A tryptophan on one of the target's helices is the most distinctive residue of this site, which also includes aliphatic side chains, several lysines and an arginine. The target is a response regulatory domain-containing protein from Alphaproteobacteria, and the binder is a nanobody.

Target sequence: MQIGVERSKAVDQRRVFVVDDDEITRAALQFMLHDKIETHELATPEEAFAGGVDGLKPHVALLGASFLKLKGPTLIGEFAAHFPDVRILIVCDKHDWPTAVEGIKAGAQGALLKPLTLEAVRKKVDTILRRCGAPPIVQRSVRK

Starting nanobody: EVQLVESGGGLVQAGGSLRLSCVASGISLEGHMLAWYRQPPGNERDWVATIYDDKTKYADSVKGRFTVSRDNAKNTLYLQMNSLEPEDTATYYCWDNDALIWGQGTLVTVSS

Co-folded model of the target and the binder:
Amino acid sequence: MQIGVERSKAVDQRRVFVVDDDEITRAALQFMLHDKIETHELATPEEAFAGGVDGLKPHVALLGASFLKLKGPTLIGEFAAHFPDVRILIVCDKHDWPTAVEGIKAGAQGALLKPLTLEAVRKKVDTILRRCGAPPIVQRSVRK
Amino acid sequence: EVQLVESGGGLVQAGGSLRLSCVASGISLEGHMLAWYRQPPGNERDWVATIYDDKTKYADSVKGRFTVSRDNAKNTLYLQMNSLEPEDTATYYCWDNDALIWGQGTLVTVSS
């Protein structure tokens, strides 16, 4: 059972940015996550970089694959530069998985492949939130 | 408990071949997007190959020499490595995108 004071402070440090140009996908992801974790919708990477959420920093970014197609995989580095320690999941149509591979090569932690389901989205976000830093190469402490 | 366990690494001479295996337990690999990555000594992790929905993609440096495949009955992902070069020396990791887990890695050393 969680201890309220310590758990409340830990939850306050955790945020998800949903950065996707598709309004329907953005709204679906917000709906799936909003009662579990503070979740903010942004229509473009530029909006996120310009402090579009009053200087708040995300712990996880759900990034639409269309932005990788448009801007290239260097976008992943831009997110890391603006938001140190952010973990990135690429949101991608099932049939466009090569775009997600490019994002993962560039440093994203994985992908959410459409069609999205409540269970899959929550499970992946929970999984990525439980991990500290980069993917689990043995150089970092594993948190329980 | 869910884990991926790589095996098949070792010392091999340049021009040789090696087959890596990645056995999953606690989950089924069927239908998952799966990949191999490698980390050369003193360098960053590099992508090697991905398999999803019976389609494959390879890094340019290994195309034509490496083949990724899976055997759903054995719940195993494979990497067949042919015409090995000293530059292929690395710790090789398997990755499951659906479970967001890495294996512990298997070392491949290619001597000239």

All structures here are computed, so every effect on binding is a prediction, not a measurement. Residues are numbered sequentially along each chain, not by an antibody scheme. Each trial makes a replacement in the template, meaning the best design so far.

## Trial 1: Ala99 to Asp

Problem: Binder Ala99, in CDR3, only grazes target Thr127 and Arg131. What does Ala99 to Asp do?

Solution: The variant is predicted to bind more tightly and becomes the template. Asp99 forms a salt bridge with target Lys123, while binder Trp102 loses contact with target Pro135. The new charge pair probably outweighs that loss.

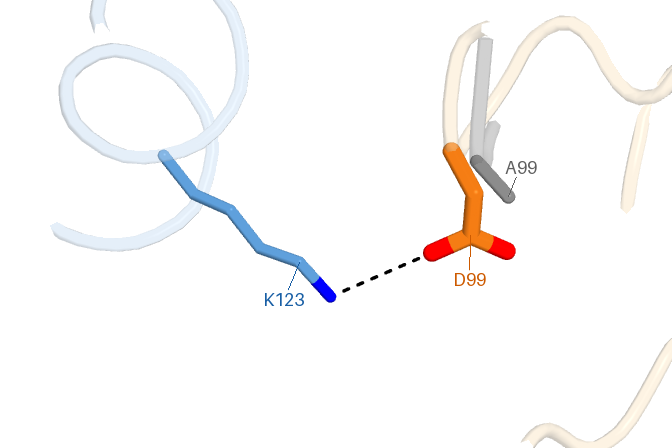
Ala99 to Asp beside target Lys123, with the old side chain gray, the new one orange and the target's residues blue. The close-ups each come from a single predicted structure, whose polar contacts are dashed; the description keeps to bonds found in a majority of the models.

## Trial 2: Leu100 to Ile

Problem: Binder Leu100, in CDR3, nestles against target Leu89, Lys124, Thr127 and Ile128, and its backbone hydrogen-bonds to Arg131. How does Leu100 to Ile fare?

Solution: It comes out far behind in the prediction. Of those partners, Ile100 keeps only Lys124 and Ile128. The nanobody shifts, and its Tyr37 meets target Ile104. Isoleucine branches nearer the backbone, a shape that likely fits poorly here.

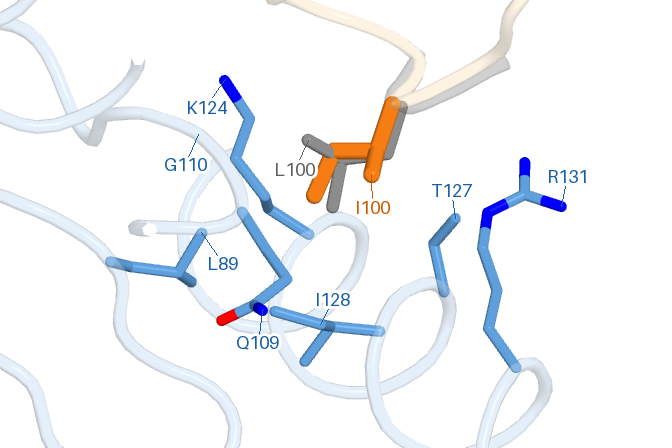
Leu100 to Ile, with target Leu89, Lys124, Thr127, Ile128 and Arg131.

## Trial 3: Tyr52 to Lys

Problem: In CDR2, binder Tyr52 rests against target Lys94, Trp97 and Leu113. What follows from Tyr52 to Lys?

Solution: The result is a much poorer predicted binder. Lys52 finds no lasting partner, and binder Trp47, Thr50 and Leu100 lose their respective contacts with target Lys105, Val101 and Arg131. A positive charge is probably unwelcome on a hydrophobic patch beside target Lys94.

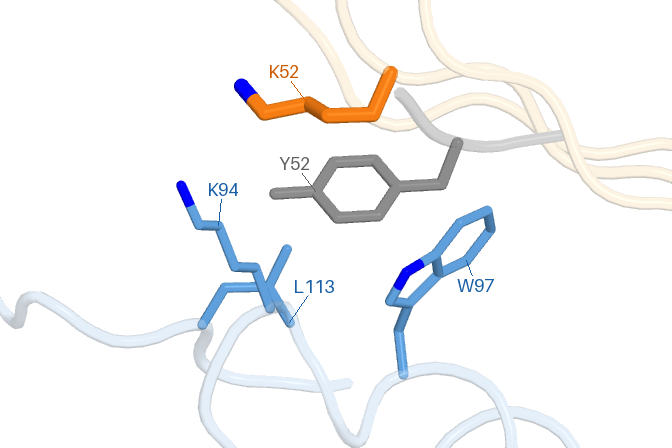
Tyr52 to Lys, with target Lys94, Trp97 and Leu113.

## Trial 4: Tyr52 to Gly

Problem: Tyr52 to Gly removes the binder's ring from target Lys94, Trp97 and Leu113. What is the effect?

Solution: This design is predicted to bind far more weakly. It cannot be placed reliably on the target, so its contacts are unknown. Glycine plausibly gives up packing and loosens CDR2.

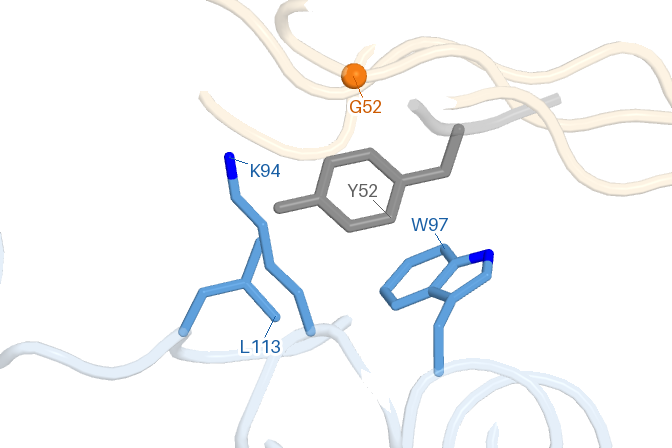
Tyr52 to Gly near target Lys94, Trp97 and Leu113.

## Trial 5: Leu100 to Phe

Problem: Binder Leu100 sits among target Leu89, Lys124, Thr127 and Ile128. How does an aromatic replacement, Leu100 to Phe, compare?

Solution: The prediction puts it far behind the template. No dependable binding arrangement emerges, so it is only an inference that the rigid ring is too bulky for this space.

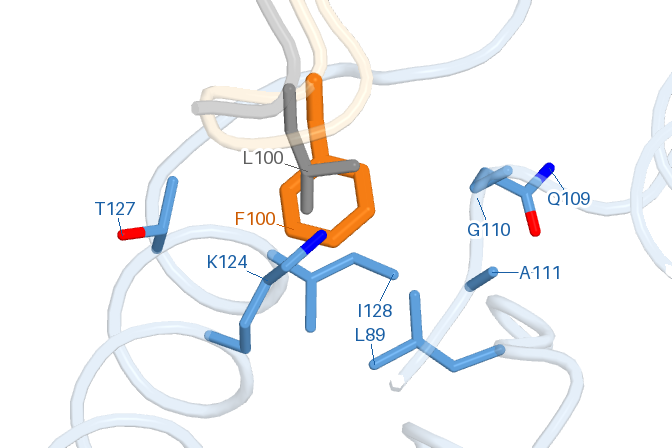
Leu100 to Phe, with target Leu89, Lys124, Thr127 and Ile128.

## Trial 6: Asn97 to Lys

Problem: Binder Asn97, in CDR3, lies against target Ala111 and hydrogen-bonds to that strand residue's backbone, while its own backbone bonds to target Lys124. What happens with Asn97 to Lys?

Solution: Predicted binding is much weaker. The modelled complex is too uncertain to supply contacts, but a long, charged lysine is unlikely to reproduce the short amide's bond to the strand.

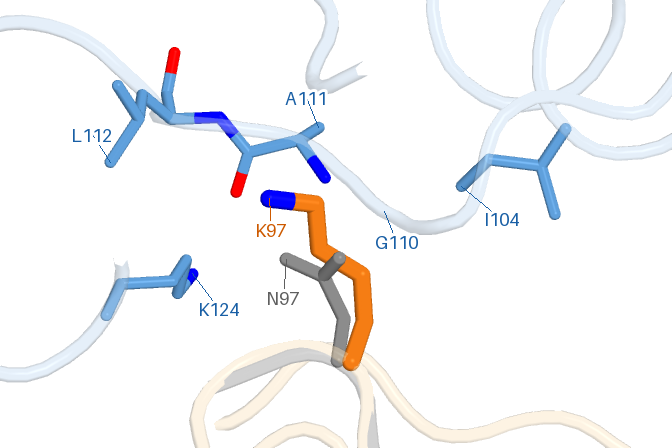
Asn97 to Lys, with the variant overlaid on the template's pose near target Ile104, Ala111 and Lys124.

## Trial 7: Tyr52 to Leu

Problem: Binder Tyr52 still covers target Lys94, Trp97 and Leu113. Where does Tyr52 to Leu leave the design?

Solution: It comes out ahead in the prediction, and Leu52 joins Asp99 in the template. Leucine touches Lys94 and Trp97 but no longer Leu113, so the contacts alone do not explain the gain. A compact hydrophobic side chain may simply sit more comfortably beside the tryptophan.

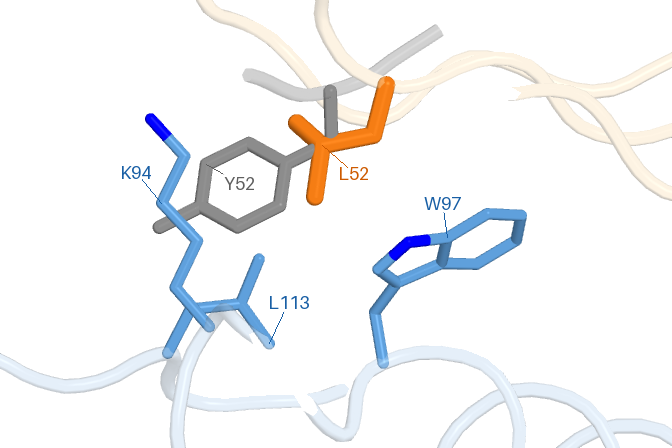
Tyr52 to Leu beside target Lys94, Trp97 and Leu113.

## Trial 8: Leu100 to Ile

Problem: In the new template, binder Leu100 contacts target Lys124, Thr127 and Ile128, with a backbone hydrogen bond to Arg131. What does Leu100 to Ile do in this setting?

Solution: It gives a poorer predicted binder, though the drop is smaller than before. Ile100 retains only Lys124, again suggesting that shape matters here as well as hydrophobicity.

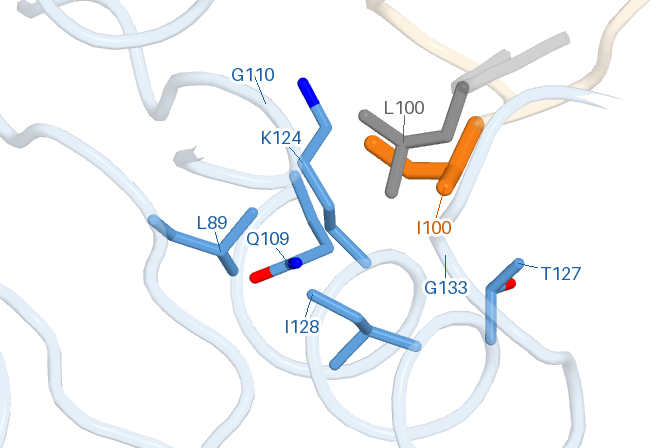
Leu100 to Ile among target Leu89, Lys124, Thr127 and Ile128.

## Trial 9: Lys57 to Leu

Problem: Binder Lys57, in CDR2, lies along target Trp97 and Pro98. What comes of Lys57 to Leu?

Solution: The variant is a better predicted binder, and Leu57 is carried into the template. It keeps those contacts and adds target Val101. This helix face is nonpolar, so leucine probably matches it better than a side chain with a charged tip.

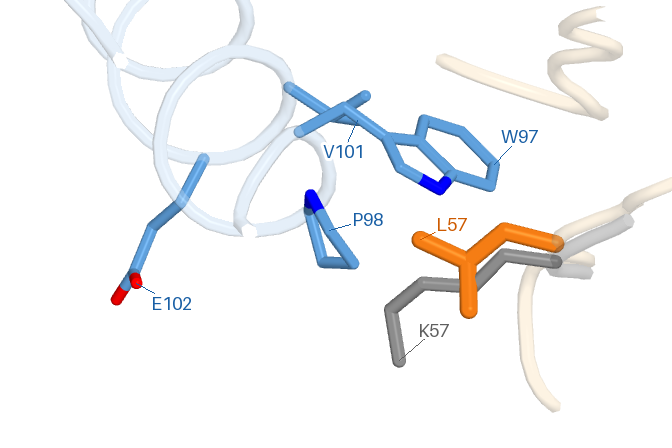
Lys57 to Leu, with target Trp97, Pro98, Val101 and Glu102.

## Trial 10: Leu57 to Phe

Problem: Binder Leu57 now spans target Trp97, Pro98 and Val101. How does Leu57 to Phe perform?

Solution: It is predicted to bind much more weakly. Phe57 touches only Trp97, and binder Thr50 also parts from target Val101. The broad, flat ring seems unable to follow the helix surface as leucine does.

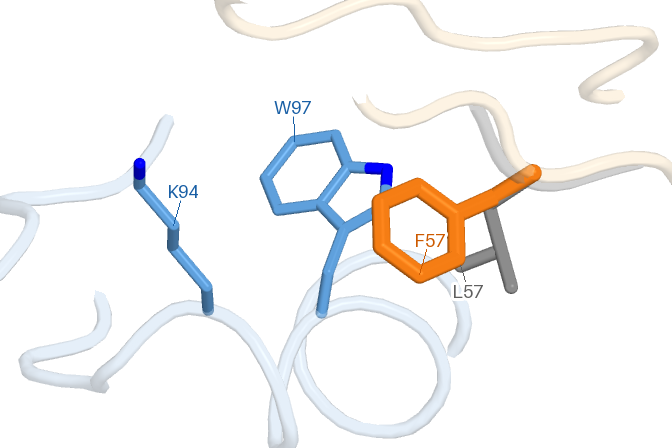
Leu57 to Phe, with the template overlaid on the new pose near target Lys94 and Trp97.

## Trial 11: Asn97 to Leu

Problem: Binder Asn97 hydrogen-bonds to target Ala111 and, through its backbone, to Lys124. What results from Asn97 to Leu, a nonpolar replacement of similar size?

Solution: The design falls far behind in the prediction. Leu97 merely brushes target Ile104 and Lys124, and binder Trp95 loses contact with target Gly110. The likely cause is that leucine's side chain cannot hydrogen-bond to the strand.

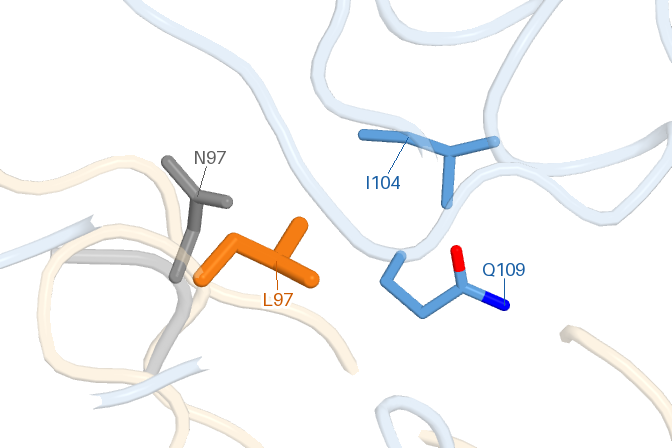
Asn97 to Leu, with the template overlaid on the new pose near target Ile104 and Gln109.

## Trial 12: Leu52 to Ser

Problem: Binder Leu52 leans on target Lys94 and Trp97. What does Leu52 to Ser change?

Solution: A far poorer predicted binder results. Ser52 still meets Trp97 but loses Lys94. Together with the lysine and glycine variants, this suggests that the position needs substantial, uncharged hydrophobic bulk.

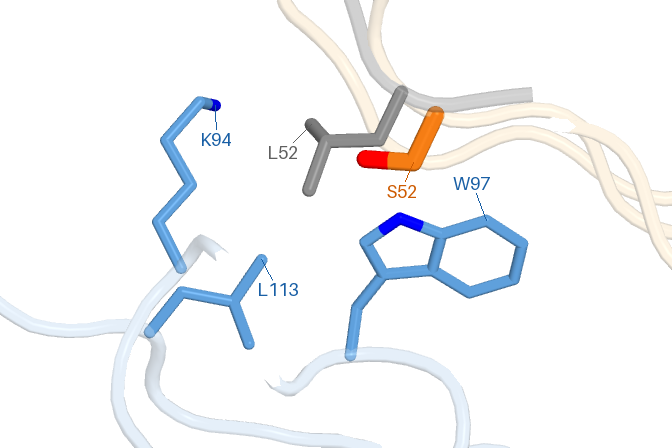
Leu52 to Ser, with target Lys94, Trp97 and Leu113.

## Trial 13: Asp98 to Gly

Problem: Binder Asp98, in CDR3, makes glancing contact with target Lys124. How does Asp98 to Gly fare?

Solution: It comes out about level in the prediction, and the template keeps Asp98. Gly98 touches Lys124 just as lightly, so the acidic side chain apparently contributes little despite the nearby positive charge.

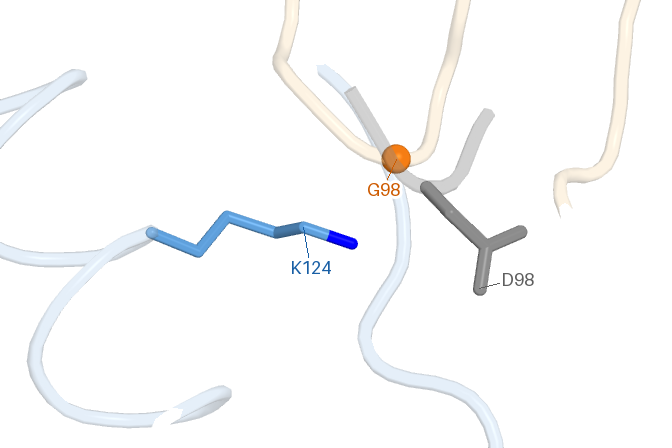
Asp98 to Gly beside target Lys124.

## Trial 14: Asn97 to Phe

Problem: Asn97 to Phe puts a ring where the binder's amide bonds to the backbone of target Ala111. What is the outcome?

Solution: Binding is predicted to be far weaker. Phe97 keeps the backbone bond to target Lys124 and reaches Ile104, but loses Ala111. Binder Met33 separates from target Leu113, and binder Trp95 from target Ile104 and Gly110. The ring appears to displace its neighbors as well as forfeit the strand bond.

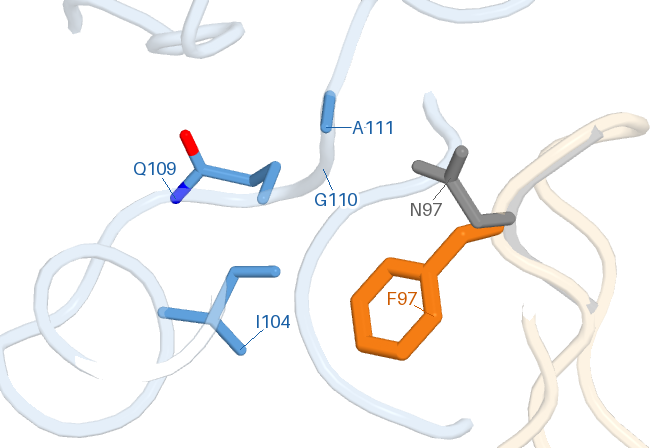
Asn97 to Phe, with the template overlaid on the new pose near target Ile104, Gly110 and Ala111.

## Trial 15: Asn97 to Ala

Problem: Asn97 to Ala shortens the binder side chain that meets target Ala111. How does this variant compare?

Solution: It too is a much poorer predicted binder. Ala97 preserves the backbone bond to target Lys124 but no longer engages Ala111. A methyl group is unlikely to crowd anything, which points to the amide's interaction with the strand as the important feature.

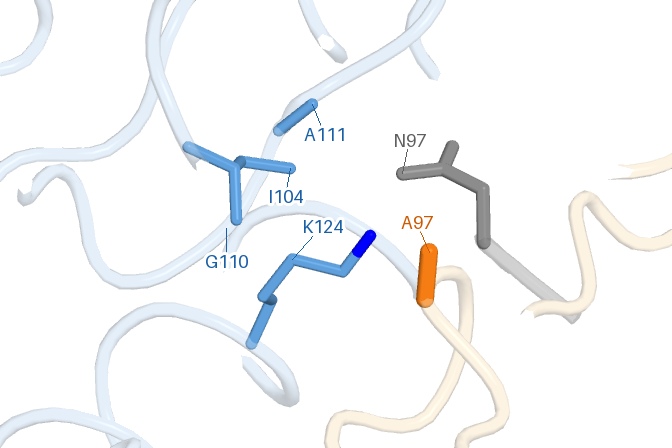
Asn97 to Ala, with target Ile104, Gly110, Ala111 and Lys124.

## Trial 16: Ile101 to Leu

Problem: Binder Ile101, in CDR3, just skims target Arg131. What does Ile101 to Leu do?

Solution: Predicted binding is essentially unchanged, and the replacement is not kept. Leu101 has no persistent contact with the target, so branching probably matters little at this edge of the interface.

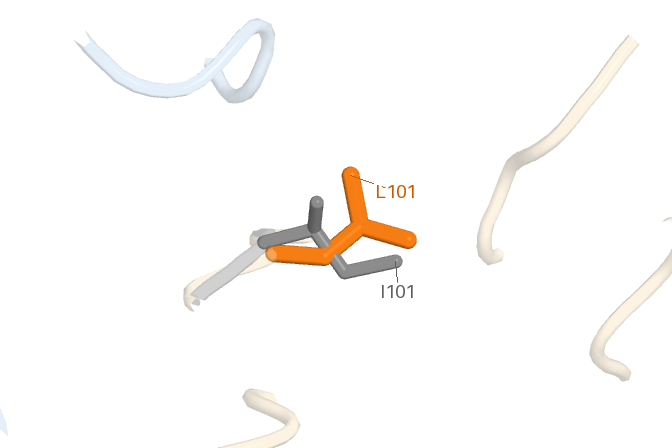
Ile101 to Leu, with the template overlaid on the new pose and no target residue close enough to draw.

## Trial 17: Ile101 to Gln

Problem: Ile101 to Gln puts a polar group where the binder lightly touches target Arg131. What follows?

Solution: The variant roughly ties with the template in the prediction, so Ile101 stays. Gln101 does hydrogen-bond to Arg131, but such a peripheral bond may do little more than replace bonds to water.

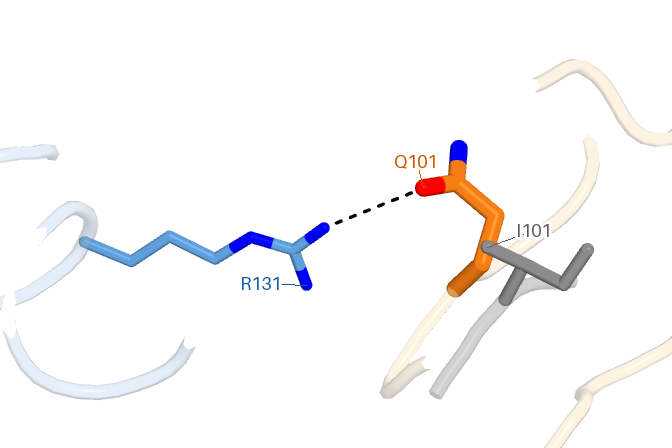
Ile101 to Gln beside target Arg131.

## The final design

The best design is the template from trial 9, which combines Ala99 to Asp, Tyr52 to Leu and Lys57 to Leu. It is predicted to bind far more tightly than the starting nanobody, and its interface is modelled with confidence.

Final nanobody: EVQLVESGGGLVQAGGSLRLSCVASGISLEGHMLAWYRQPPGNERDWVATILDDKTLYADSVKGRFTVSRDNAKNTLYLQMNSLEPEDTATYYCWDNDDLIWGQGTLVTVSS

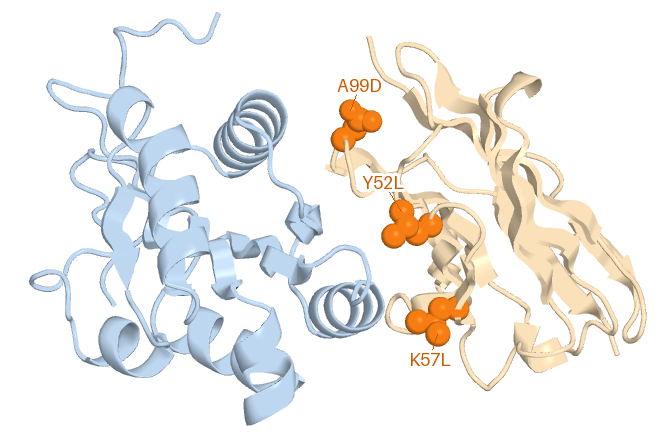
The whole final complex, with the target pale blue, the binder pale orange and the side chains that differ from the start as orange spheres.

## What this target wants

In CDR2, the predictions favor medium-sized aliphatic side chains around target Trp97: binder Leu52 toward target Lys94, and binder Leu57 over target Pro98 and Val101. Binder Met33, Trp47, Thr50, Lys55 and Trp95 add packing, and binder Asp53 pairs with target Lys94, though no trial tests these positions.

In CDR3, they favor binder Asn97 for its hydrogen bond to the backbone of target Ala111, an acidic residue at binder position 99 facing target Lys123, and binder Leu100 against target Leu89, Lys124, Thr127 and Ile128. Binder positions 98 and 101 tolerate the replacements tried, without gaining from them.

On the binder, the predictions argue against a tiny or positively charged residue at 52, phenylalanine at 57 or 100, isoleucine at 100, and giving up the asparagine at 97.